Mutations in a minibinder against Syntaxin 17

Syntaxin 17 is a SNARE protein involved in the fusion of autophagosomes with lysosomes. The site is a long helical surface of mixed hydrophobic and charged side chains.

Target sequence: MSEDEEKVKLRRLEPAIQKFIKIVIPTDLERLRKHQINIEKYQRCRIWDKLHEEHINAGRTVQQLRSNIREIEKLCLKVRKDDLVLLKRMIDPVKEEASAATAEFLQLHLESVEELKKQFNDEETLLQPPLTRSMTVGGLN

Starting 66-residue binder: MSRPRRLSRRSLRKSFEMLDYAQALKDRGMPPDEAEAAFVRRFGPEARNPDLFGAVFFQLLVIELR

Structure prediction before any mutation:
Amino acid sequence: MSEDEEKVKLRRLEPAIQKFIKIVIPTDLERLRKHQINIEKYQRCRIWDKLHEEHINAGRTVQQLRSNIREIEKLCLKVRKDDLVLLKRMIDPVKEEASAATAEFLQLHLESVEELKKQFNDEETLLQPPLTRSMTVGGLN
Amino acid sequence: MSRPRRLSRRSLRKSFEMLDYAQALKDRGMPPDEAEAAFVRRFGPEARNPDLFGAVFFQLLVIELR
């Protein structure tokens, strides 16, 4: 009785759920995709300050995406048991897309950091003072 | 050309140190709450500095592990 009284039919919450599925989450995903495109560009062009800033902004977008997924999950808790299977079918595609986008961003970040480390280490070698007659701190290969 | 704000060498070295430590915690399979406590203990206030991508990436790692 009280548990059923606290819960509502999916139809009552459907406008809010559709806003997340059709607008809010897709907006976050599009923003993250733009960050990933910029990360690839700034890495290729070696614009390190912009690359760093873009990684920060992408991280904030991922956090917003995860917060919006948690809001959908809160809505699921309000829906009657009879509607939960249908509700999960509505939501699962966007949840899987958000999870995949997060994993893709983390992998892109790791790859970007490895390239940044390489450039940083190469610069360290060139910045070492010459010891004697060599004007270059030529790397030993 | 103007000199926009650039990553300092100390800032970059710190972020690389953070990422290496974060990866080691992940490789050990440390639970997320324990990993966060260890990371904060190791790096202090810098563990949540939004201007260090090492700190930002660690937060994403912790969230992803959950």

All structures and outcomes are computed from models of the complex, not measured. Initially, binder helix 1 lies against target V113, L116, K117 and F120, while helix 3 runs past target H52, I56, V62 and L106. Below, residues belong to the binder unless labelled as the target's. Each mutant is built on the running best, and only predicted improvements are carried forward.

1. With P4V, Q59L and E64I, predicted binding stays about level. Q59 had hydrogen-bonded to target Q63, which leucine cannot do, and E64 had rested against target L106. The mutant cannot be placed reliably, so any compensating contacts are unknown.

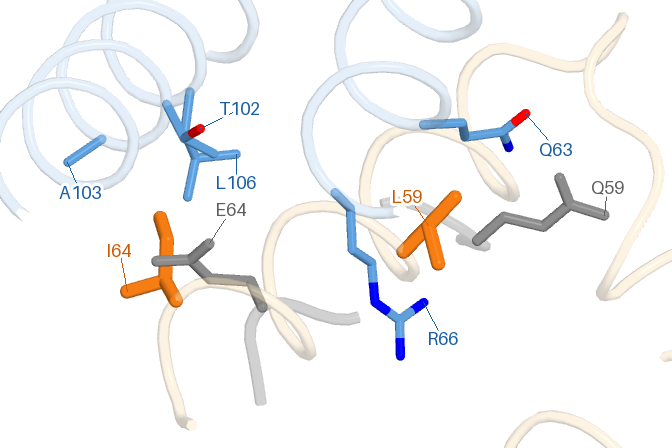
E64I and Q59L, with old side chains gray, new ones orange and target residues, including Q63 and L106, blue. These views use one predicted model apiece and draw its polar contacts as dashes; only those that persist from model to model count as bonds in the text.

2. The P4Y, R6K mutant is predicted to be roughly on par with the running best. Y4 settles against target D49, while position 6 loses its faint contact there. L61 also reaches target L110, but the added contacts bring no evident benefit.

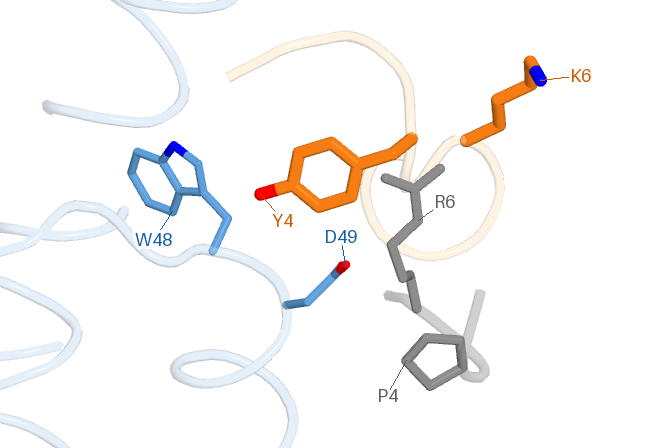
P4Y and R6K near target W48 and D49, with the old binder overlaid on the new pose.

3. L52N, F53L, F57L and L65F give a predicted improvement and are kept. As the binder shifts, L53 lies against target H52 and H55, L57 covers target H109 and V113, formerly touched by F53, and F65 gains target L106. Smaller side chains may let helix 3 reseat, though no mutation is isolated.

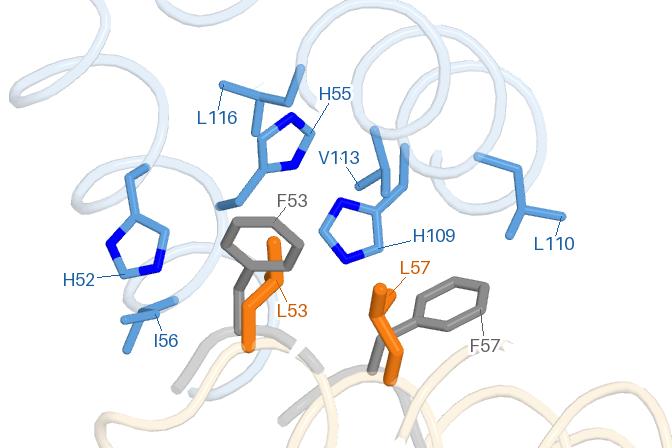
F53L and F57L among target H52, H55, H109 and V113.

4. When R13E and F16E are introduced, the modelled complex is weaker and its arrangement uncertain. R13 had paired with target E124, and F16 had covered target L116, K117 and F120. Glutamates plausibly repel the acid and suit the hydrophobic patch poorly.

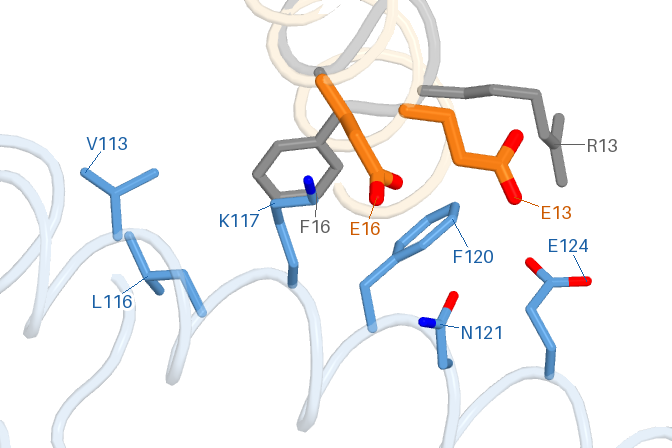
F16E and R13E overlaid on the earlier pose, near target F120 and E124.

5. Given D20Q and P50F, expected binding is essentially unaltered. Q20 loses the salt bridge to target K117, while F50 meets target G59, R60 and Q63 in a shifted pose. Loss and gain may cancel.

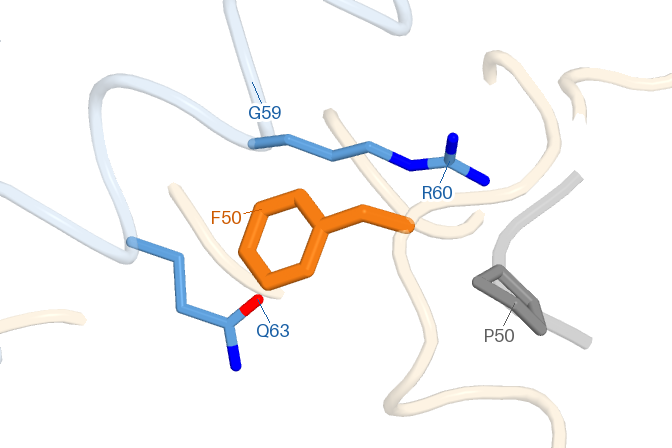
P50F beside target G59, R60 and Q63.

6. In the L7V, R9M, D20Y, L60I mutant, predicted recognition is poorer than in the running best. No dependable pose emerges. The mutations remove the charges linking R9 to target E123 and E124, and D20 to target K117, and reshape the side chain facing target V62 and L106; any could contribute.

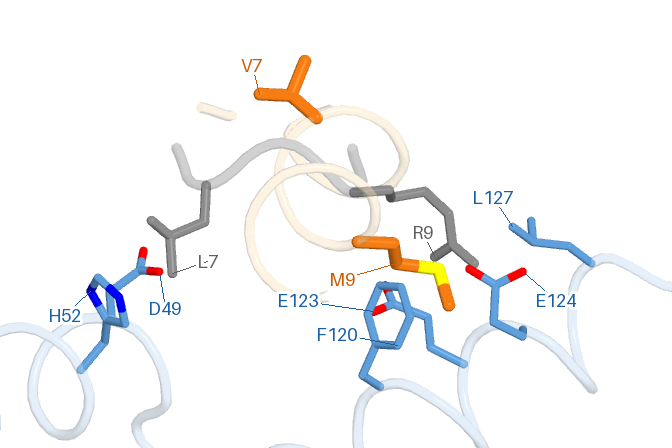
R9M and L7V overlaid on the earlier pose, near target H52, F120, E123 and E124.

7. With L19V, D20R, D51H and L53P, predicted binding goes down. The geometry is unresolved, but the acids that paired with target K117 and R60 are gone. Proline may also distort helix 3 where L53 met target H52 and H55.

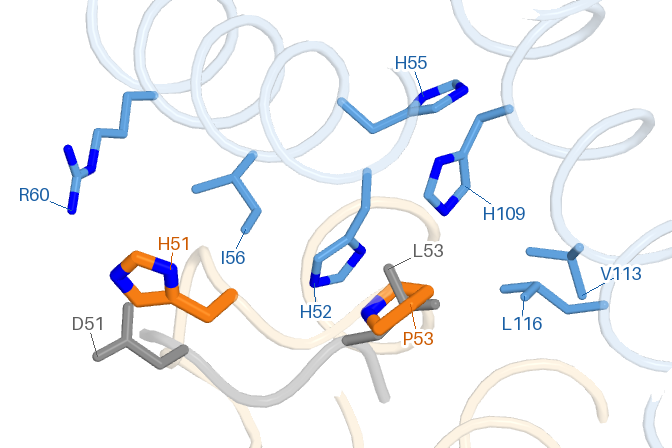
L53P and D51H near target H52, H55 and R60.

8. The F16E, L61I mutant is predicted to bind far more loosely. L61 had touched target L110, and the new contacts cannot be assigned. This second loss involving F16E suggests that the patch around target L116 and F120 disfavors an acid.

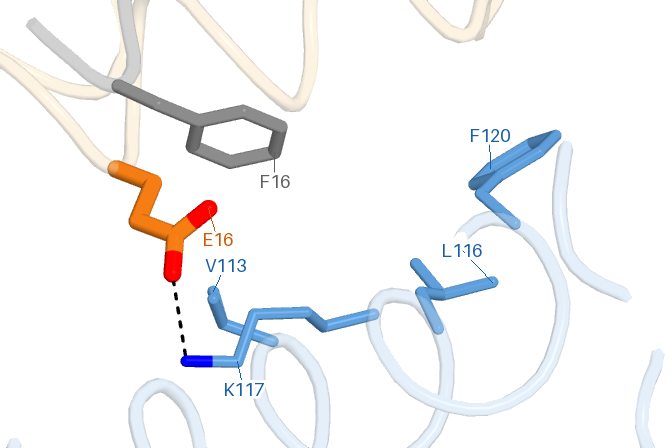
F16E facing target V113, L116, K117 and F120.

9. R9H, R13M, L53T and Q59H give a computed regression, with no trustworthy placement. Replacing the arginines removes positive charge opposite target E123 and E124, and threonine offers target H52 and H55 less nonpolar surface. Either could account for the loss.

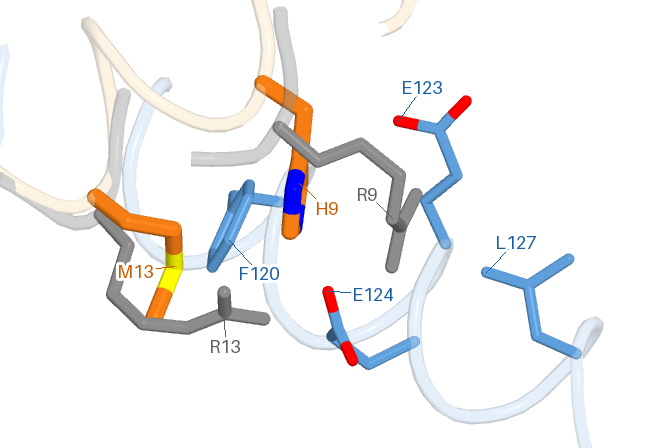
R9H and R13M overlaid on the earlier pose, near target F120, E123 and E124.

10. When Q23L and A38E are introduced, the modelled complex is tighter, and both are kept. Neither position had a lasting contact; L23 now grazes target E114, while E38 in helix 2 stays clear. E64 gains a backbone hydrogen bond with target R66, but the contacts explain little.

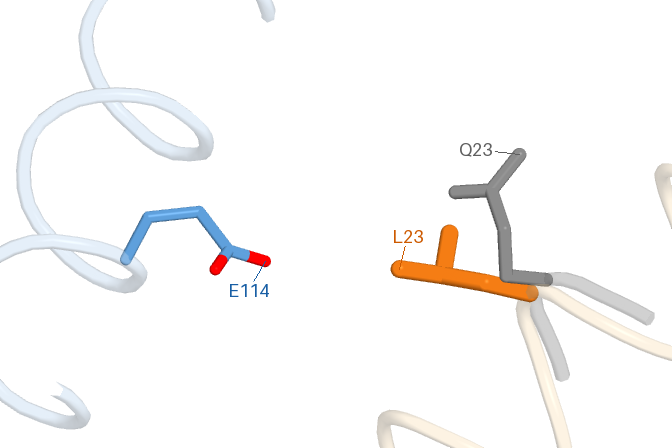
Q23L beside target E114.

11. Given S8T and L19E, expected binding is improved, and both carry forward. L19 only brushed target V113, whereas E19 rests against it and hydrogen-bonds to target H109. The binder shifts, bringing F16 onto target V113 too. T8 makes no steady contact, so glutamate, with its nonpolar stem and polar tip, is the likelier contributor, though untested alone.

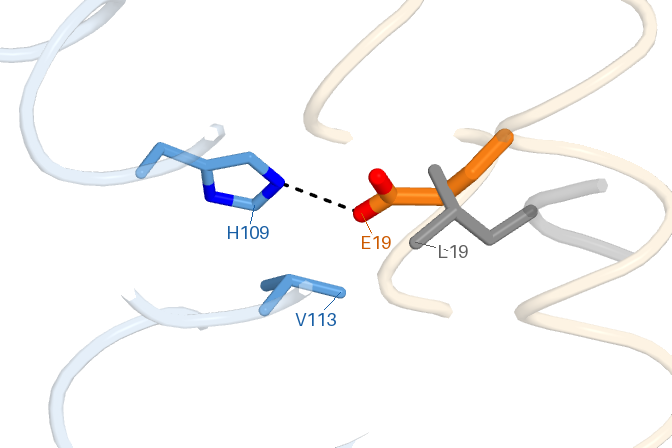
L19E beside target H109 and V113.

12. In the Q59N, L60V mutant, predicted recognition is far poorer. N59 still meets target Q63. V60 retains target V62 and F105 but loses target L106 and H109 as the pose moves, suggesting that valine is too short to span this surface.

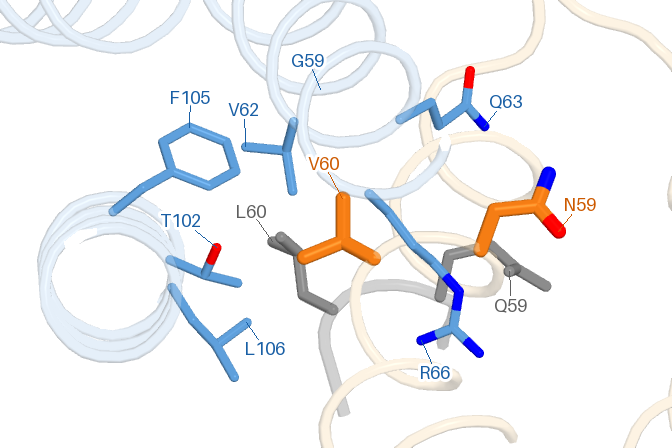
L60V and Q59N among target V62, Q63, F105 and L106.

13. With L53E and R66W, predicted binding drops sharply. E53 keeps leucine's contacts with target H52 and I56 and adds a hydrogen bond to the histidine, while W66 loses marginal contacts with target E73 and K95. The binder moves, and L23 leaves target L110. Partly burying a charge may cost more than the hydrogen bond returns.

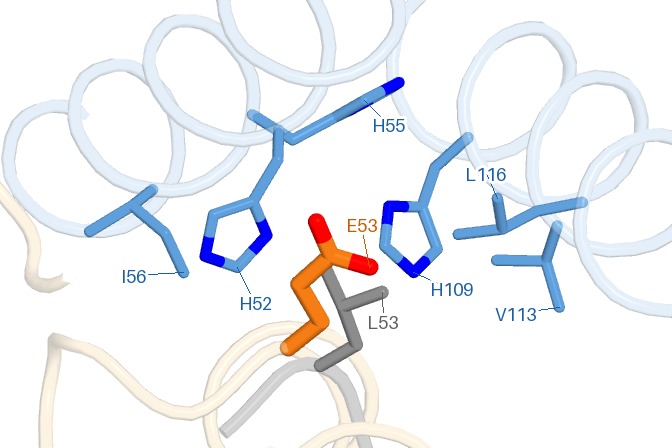
L53E among target H52, I56 and H109.

14. The L7E, E19I, F65H mutant is predicted to bind much more loosely. F65 had come to nestle among target L65, R66, I69, A98, S99 and T102, a pocket the more polar histidine vacates. E7 loses target H52, and I19 cannot hydrogen-bond to target H109, so the cause may be shared.

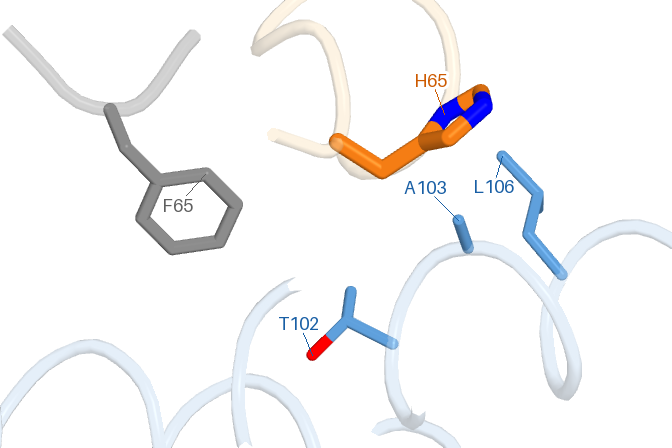
F65H near target T102, A103 and L106, with the old binder overlaid on the new pose.

15. K14R, Q59G and V62F give a large predicted improvement and are kept. Neither R14 nor F62 steadily touches the target, and G59 retains little of glutamine's contact with target Q63. Elsewhere, V56 gains target I56, and D20 no longer sits near the like-charged target E114. The benefit may be indirect, as these contacts hardly explain its size.

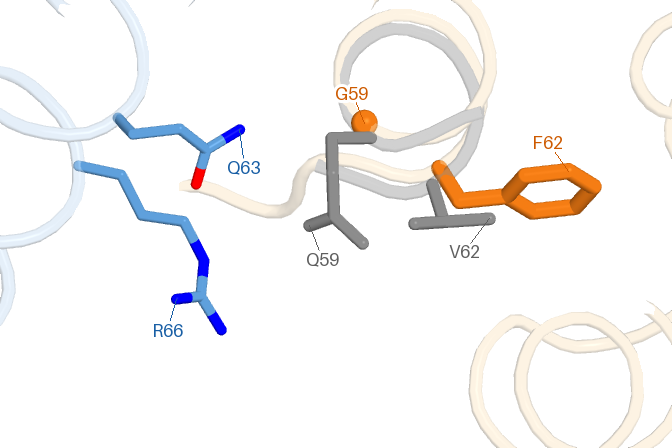
Q59G and V62F near target Q63 and R66.

16. When R6D, F16L, L61I and F65A are introduced, the modelled complex is far weaker and has no well-defined pose. F16 had covered the patch around target F120, L61 had met target L106, and F65 had filled the pocket by target I69. The replacements there remain nonpolar, suggesting that size and shape also matter.

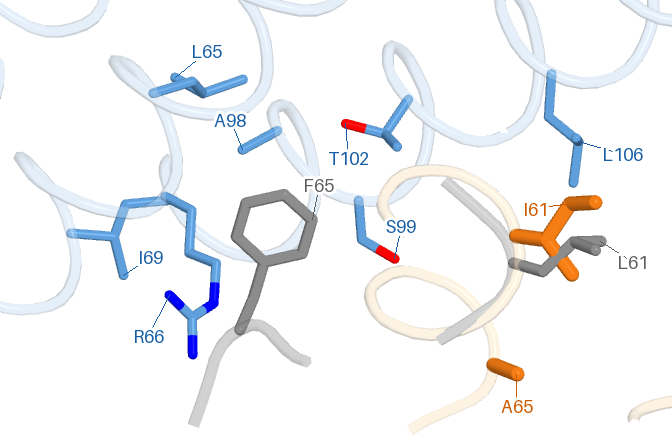
F65A and L61I overlaid on the earlier pose, near target I69, T102 and L106.

17. Given L7A and E64Q, expected binding is about the same. A7 gives up target H52, while Q64 skims target R66 as glutamate did. The L7 contact seems dispensable, although a regained salt bridge from R9 to target E124 may compensate.

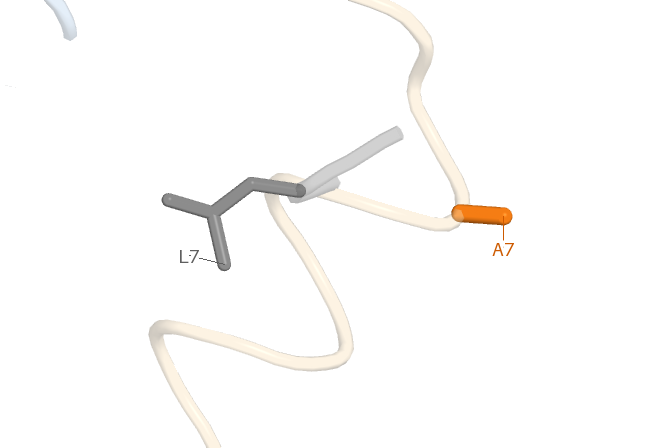
L7A, with the old binder overlaid on the new pose and no target residue close enough to draw.

18. In the R3N, D20W mutant, predicted recognition is poorer. Position 3 gains only a glancing contact with target E53. W20 forfeits the salt bridge to target K117, and E19 loses its packing against target H109 and V113. Since D20Q was tolerated alongside P50F, tryptophan's bulk may matter more than the lost charge.

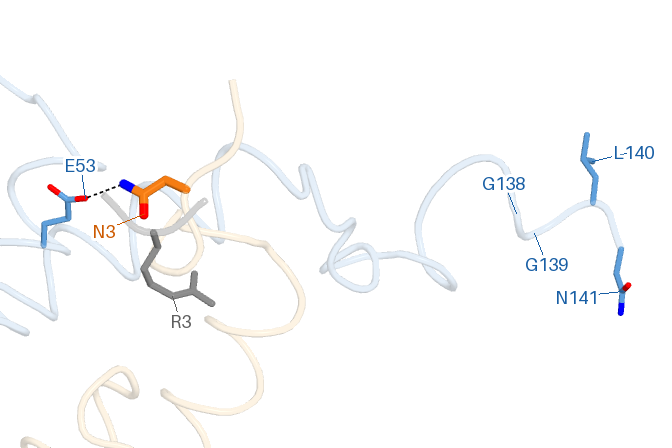
R3N near target E53 and target residues G138 to N141.

The overall best is mutant 15, predicted to bind far better than the start. It carries S8T, K14R, L19E, Q23L, A38E, L52N, F53L, F57L, Q59G, V62F and L65F.

Final sequence: MSRPRRLTRRSLRRSFEMEDYALALKDRGMPPDEAEAEFVRRFGPEARNPDNLGAVLFGLLFIEFR

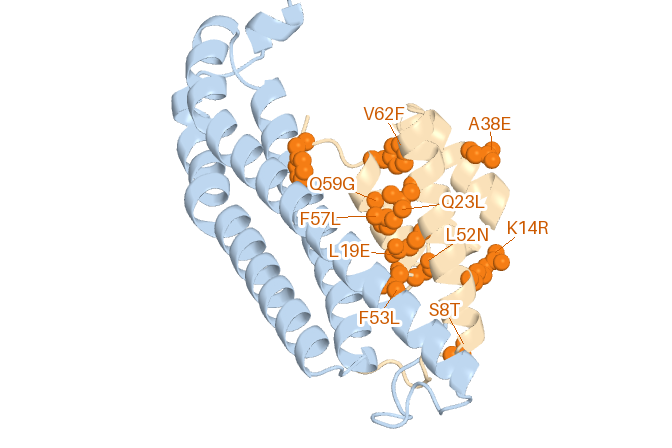
The final complex, with the target pale blue, the binder pale orange and side chains that differ from the start as orange spheres.

The predictions favor a hydrophobic stripe with an aromatic anchor near each end: F16 against target V113, L116 and F120, and F65 in the pocket by target I69 and T102. Between them, leucines at 53, 57, 60 and 61 cover target H52, I56, V62, F105, L106 and L110. Complementary polar groups line the edges: R9 and R13 near target E124, E19 at target H109, D20 at target K117 and D51 at target R60. Position 59 needs no side chain, and loop positions 4, 7 and 64 appear to allow some variation.

The predictions disfavor shrinking either anchor or making it polar, placing a polar residue or proline at 53, using β-branched residues at 60 or 61, adding bulk at 20, and removing R9 and R13. Because mutations always came in groups, each of these preferences remains an inference.